Side-chain swaps in an antibody against phenylacetic acid degradation b

The target is phenylacetic acid degradation b from Bacillales, possibly a single domain of it: MTAAQHRKTFDIFARVKRGDQLAHIGTVEAENEELAKVYASYTYDEEDWVEMVVVDRSELVWVRKPKWLFA

The starting antibody Fv, with each chain numbered sequentially, is: VH: QVQLVQSGAEVKKPGSSVKVSCKASGGNFNNALISWVRQAPGQGLEYLGEVIVFKGAANYNKKFKGRVTITADKSTSTAYMELSSLRSEDTAVYYCARRDFHRSPSSPYPHYWGQGTMVTVSS VL: DVVMTQSPLSLPVTLGQPASISCRSSQSLYSSSRPAFLNWFQQRPGQSPRRLIYKTSTRDSGVPDRFSGSGSGTDFTLKISRVEAEDVGVYYCMQHNHPPHTFGQGTKLEIK

Every structure and every effect on binding described here is a computational prediction, not a measurement.

Does the antibody bind better with H:S104L/L:F37S? H: and L: mark its heavy and light chains, and target residues have no prefix. H:S104 only grazes D48, while L:F37 rests against Y44, E46 and W49. No, predicted binding is about the same, so the starting design remains the parent, the best design so far. The leucine still just grazes D48, and the serine hydrogen-bonds to E46, which may offset the lost ring.

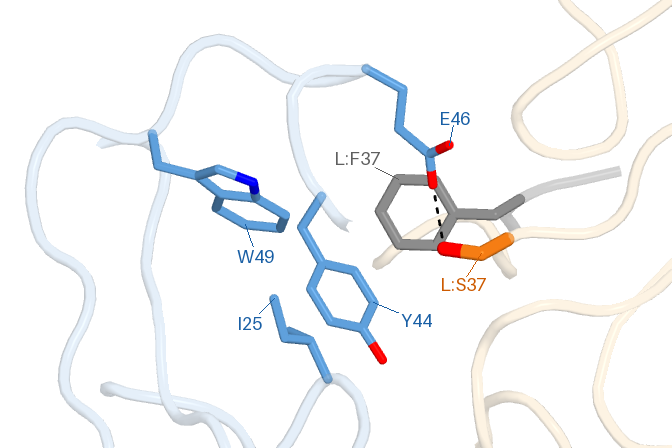
L:F37S beside I25, Y44, E46 and W49, with the old side chain gray, the new one orange and target residues blue. These views use one predicted model apiece and draw its polar contacts as dashes; the text counts only contacts that most of the models share.

Would H:A32R/L:P99D bind any differently from the parent? H:A32 lightly brushes Y42, and L:P99 does the same to T27. Yes, it is predicted to bind more weakly. The mutant cannot be placed reliably on the target, so there are no contacts to explain the loss, and neither swap can be blamed alone.

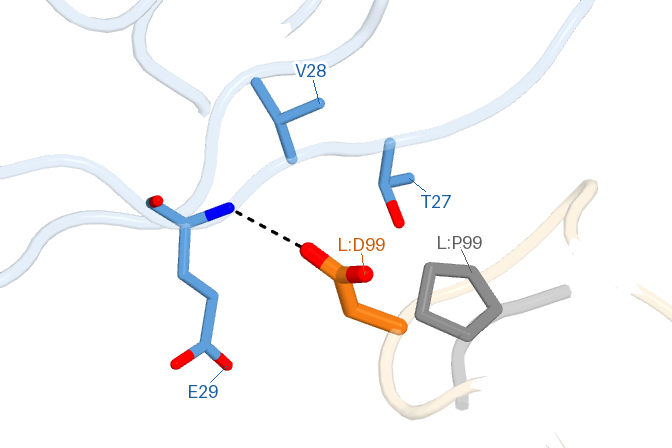
L:P99D beside target residues T27, V28 and E29.

Does binding survive H:A57M intact, at an alanine that scarcely reaches L35 and Y39? Yes, it is predicted to be unchanged. Methionine lies against L35, V38 and Y39, but H:N59 loses a hydrogen bond to the E29 backbone, and the gains and losses may cancel.

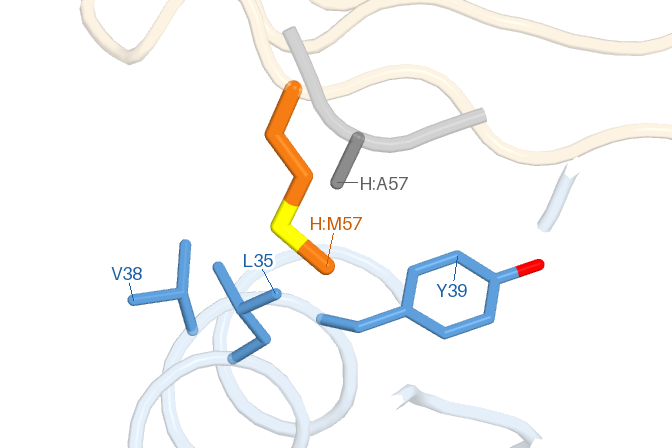
H:A57M beside target residues L35, V38 and Y39.

Does H:Y109K compromise recognition of the target? The tyrosine, in heavy CDR3, leans on the acidic D45 and E46. No, predicted recognition is unaffected. Lysine keeps the E46 contact and forms a salt bridge with D48, which perhaps only repays the cost of pulling water away from the charges.

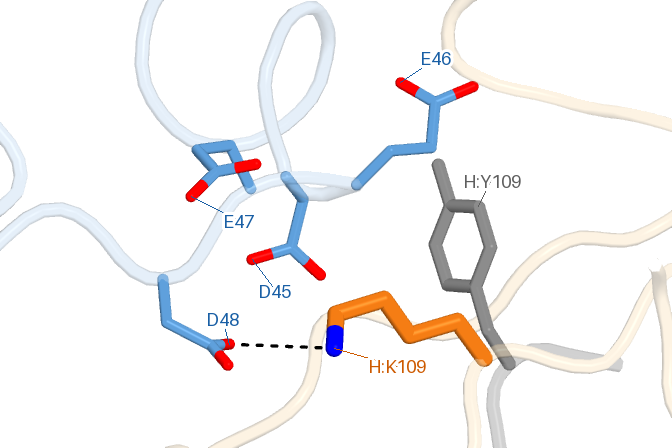
H:Y109K beside target residues D45, E46, E47 and D48.

Does the antibody bind better with L:F37R, which replaces the ring lying against Y44, E46 and W49? No, predicted binding is worse. The model gives no dependable bound structure. A long, charged side chain may fit poorly between the target's aromatic residues, even with E46 nearby.

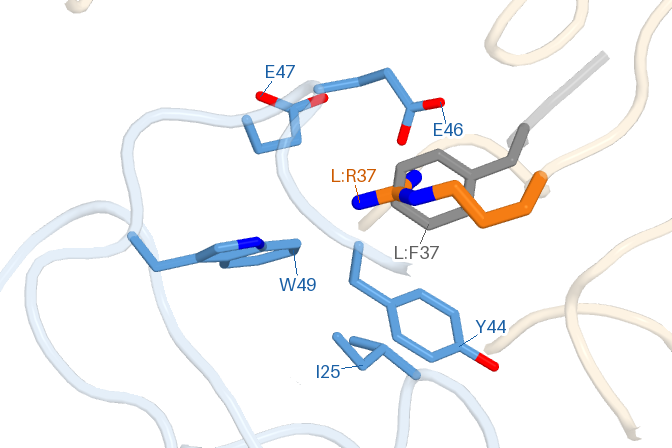
L:F37R beside target residues I25, Y44, E46, E47 and W49.

Would L:F37Y, which adds a hydroxyl to that same ring, make any difference? Yes, binding is expected to be weaker. Again the bound structure is uncertain. Since serine is tolerated here in a double mutant, the site may accept a smaller side chain but lack room for a longer one.

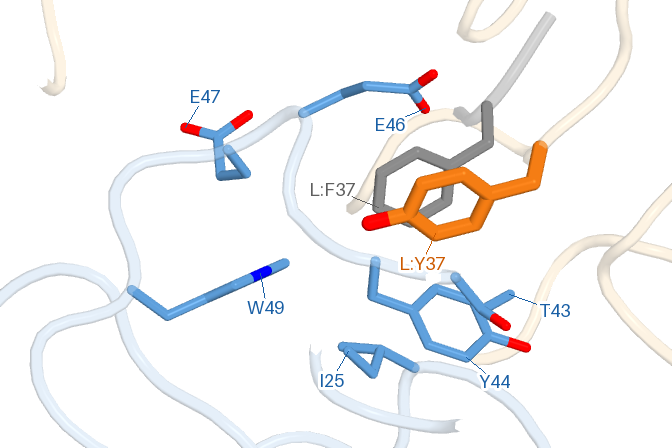
L:F37Y beside target residues T43, Y44, E46 and W49.

Does binding survive L:H96N intact? The histidine sits against T43 and hydrogen-bonds to E46. Yes, in the prediction it holds steady. Asparagine only skims T43 and Y44, but H:R99 gains a salt bridge with E46 and L:R34 gains one with D20, which may compensate.

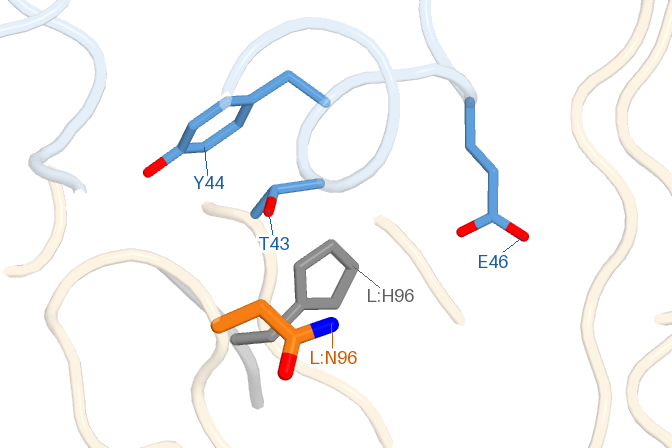
L:H96N beside target residues T43, Y44 and E46.

Does H:N31F, at an asparagine in faint contact with Y42, compromise recognition? No, computed recognition is unaffected. Phenylalanine engages Y42 no more closely, which suggests that this position lies on the fringe of the interface.

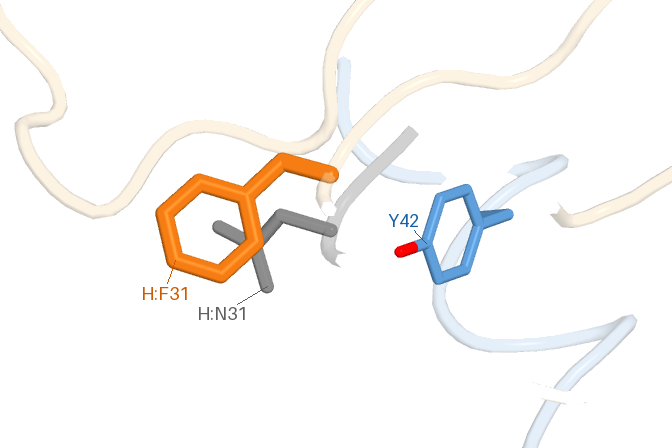
H:N31F beside target residue Y42.

Does the antibody bind better with L:F37K, which gives up the ring's contacts with Y44, E46 and W49? No, it is predicted to bind worse, and the starting design is still the parent. No trustworthy bound structure emerges. Lysine, arginine and tyrosine can all reach farther than phenylalanine and end in polar groups, which a snug site might not accommodate.

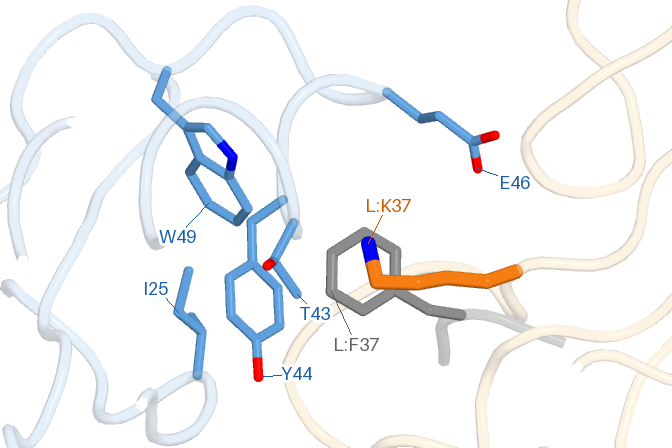
L:F37K beside target residues I25, T43, Y44, E46 and W49.

Would L:Y30P bind any differently from the parent? This tyrosine in light CDR1 makes no lasting contact with the target. Yes, the mutant is predicted to bind more strongly, and it becomes the parent. Proline settles against H24 and I25, and L:R34 gains contact with W49. The compact, rigid ring probably helps the loop sit close to this target strand.

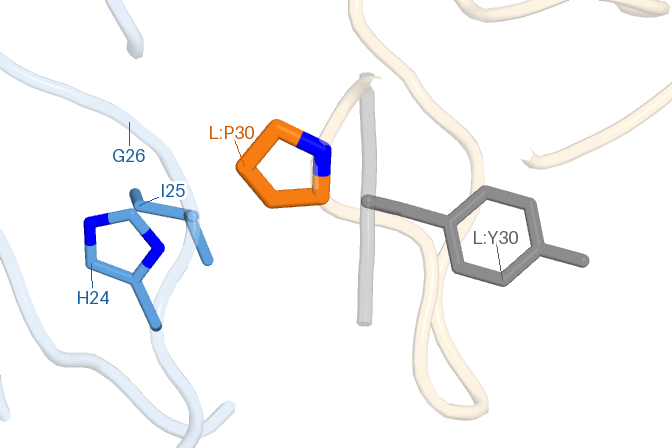
L:Y30P beside target residues H24, I25 and G26, with the old binder laid onto the new pose.

Does binding survive L:R34Y intact, with the arginine now resting on W49? Yes, predicted binding improves, and the swap is carried forward. Tyrosine touches R15, V16, A23 and W49, and hydrogen-bonds to D20 and the V16 backbone. It seems to suit this mixed patch by offering a flat ring for packing along with a hydroxyl that can both donate and accept hydrogen bonds.

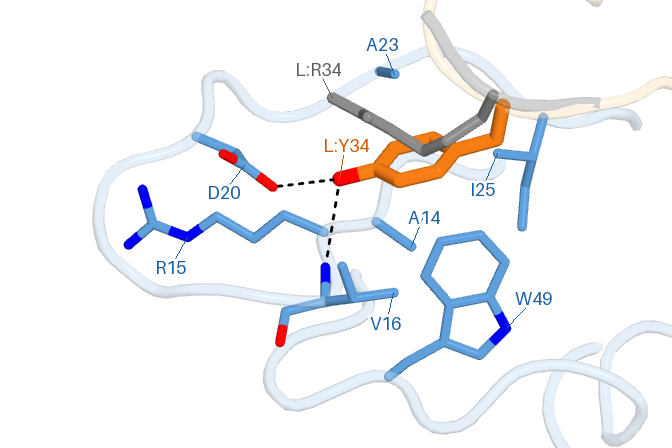
L:R34Y beside target residues R15, V16, D20, A23 and W49.

Does H:Y109V compromise recognition? In this parent the tyrosine contacts D45 and E46 and hydrogen-bonds to D48. No, modelled recognition improves, and this mutant takes over as parent. Valine touches only E46, but H:R99 now presses against E46 too and hydrogen-bonds to the T43 backbone. A smaller neighbor may let that arginine settle in.

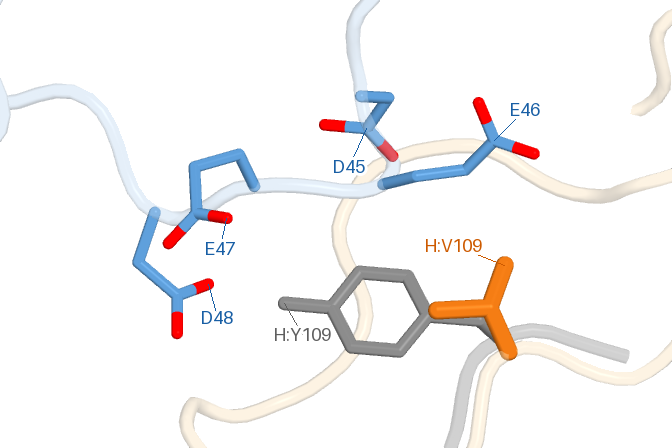
H:Y109V beside target residues D45, E46, E47 and D48.

Does the antibody bind better with H:F101Y, where phenylalanine lies across S41, Y42 and D45? No, predicted binding is about the same, and the parent stays. Tyrosine touches the same residues, and its hydroxyl apparently finds no partner.

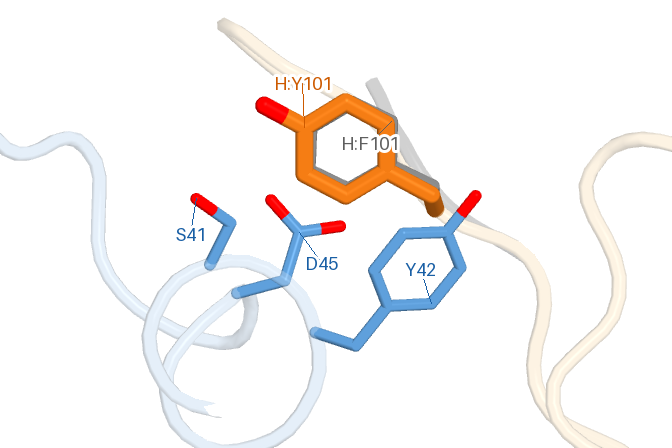
H:F101Y beside target residues S41, Y42 and D45.

Would L:P99Q change binding? In the current parent this light CDR3 proline nestles against T27, V28 and E29. Yes, binding is predicted to be far weaker. Glutamine makes a hydrogen bond to T27 through its backbone but loses the packing, and L:Y34 loses its hydrogen bonds to V16 and D20. The proline may help seat the light chain as a whole.

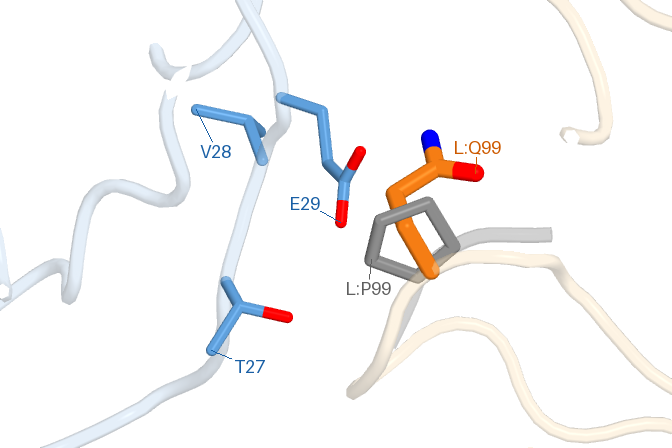
L:P99Q beside target residues T27, V28 and E29.

Does binding survive L:N97F intact? The asparagine side chain hydrogen-bonds to the I25 backbone, while its own backbone bonds to T27 and Y44. No, predicted binding weakens sharply. Phenylalanine keeps the bonds to T27 and Y44 and covers H24, I25 and G26, but the bond to I25 disappears, as do the L:P30 contact with H24 and the H:R99 salt bridge with E46. Added bulk seems a poor substitute for a well-placed amide.

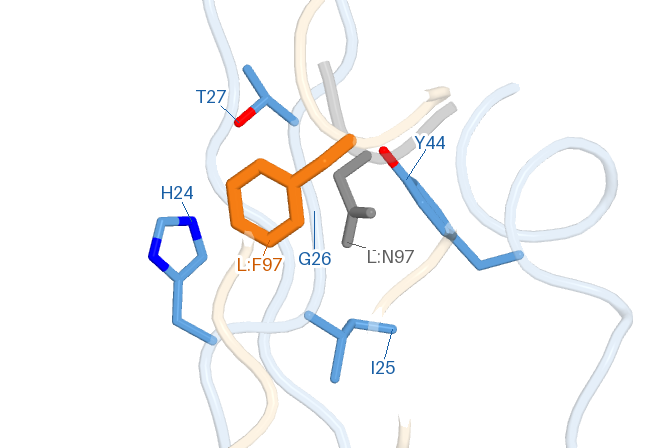
L:N97F beside target residues H24, I25, G26, T27 and Y44.

Does H:A57L/H:F101R compromise recognition? The alanine now touches Y39, and the phenylalanine meets S41, Y42 and D45. No, predicted recognition improves, and both swaps join the parent. Leucine spreads over the hydrophobic L35, V38 and Y39. Arginine stays against Y42, hydrogen-bonds to S41 and forms a salt bridge with D45. Both look chemically well matched, but neither is tested alone, so the credit cannot be divided.

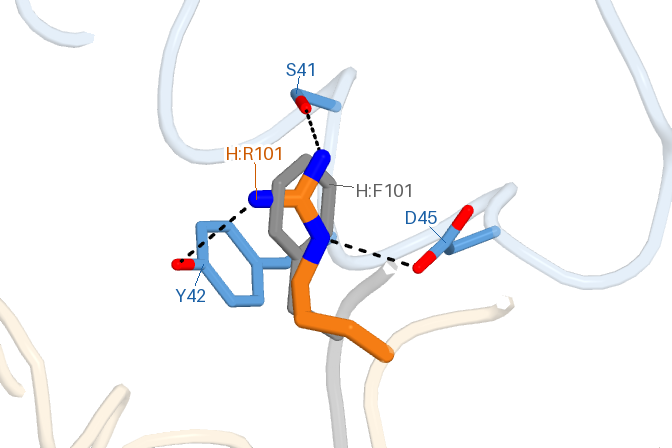
H:F101R beside target residues S41, Y42 and D45.

Does the antibody bind better with L:P99N, which replaces the proline lying on T27, V28 and E29? No, predicted binding is far worse, and the proline stays. Asparagine hardly reaches those residues, and L:H98 loses its packing against T27. As with glutamine, a flexible polar residue probably cannot reproduce proline's shape and stiffness.

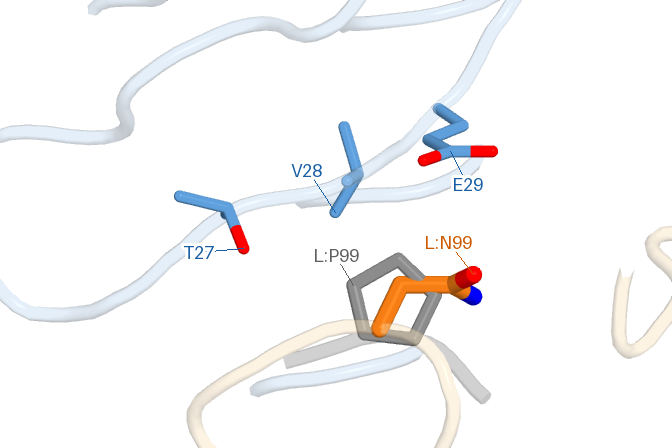
L:P99N beside target residues T27, V28 and E29.

The best design in the series carries H:A57L/H:F101R/H:Y109V/L:Y30P/L:R34Y and is predicted, with a confidently modelled interface, to bind far better than the start: VH: QVQLVQSGAEVKKPGSSVKVSCKASGGNFNNALISWVRQAPGQGLEYLGEVIVFKGLANYNKKFKGRVTITADKSTSTAYMELSSLRSEDTAVYYCARRDRHRSPSSPVPHYWGQGTMVTVSS VL: DVVMTQSPLSLPVTLGQPASISCRSSQSLPSSSYPAFLNWFQQRPGQSPRRLIYKTSTRDSGVPDRFSGSGSGTDFTLKISRVEAEDVGVYYCMQHNHPPHTFGQGTKLEIK

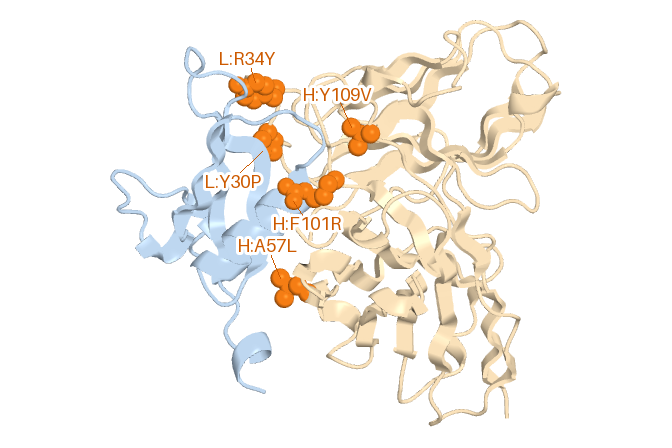
The whole final complex, with the target pale blue, the binder pale orange and the side chains that differ from the start as orange spheres.

So what does this target want from a binder? Along its strand from H24 to E29, the predictions favor compact, precisely placed residues: prolines at L:30 and L:99, and an asparagine at L:97 that bonds to the target backbone. Around W49 they favor aromatic rings, with phenylalanine at L:37 and a tyrosine at L:34 that also reaches V16 and D20.

Along the target's helix and the acidic loop after it, they favor leucine at H:57 on the hydrophobic face together with arginine at H:101 against D45, and a small valine at H:109 beside the H:R99 salt bridge to E46. They argue against longer, polar-tipped side chains at L:37, a bulky ring at L:97 and polar replacements for L:P99. An extra contact alone is not enough, since both methionine at H:57 and lysine at H:109 make new ones without improving predicted binding.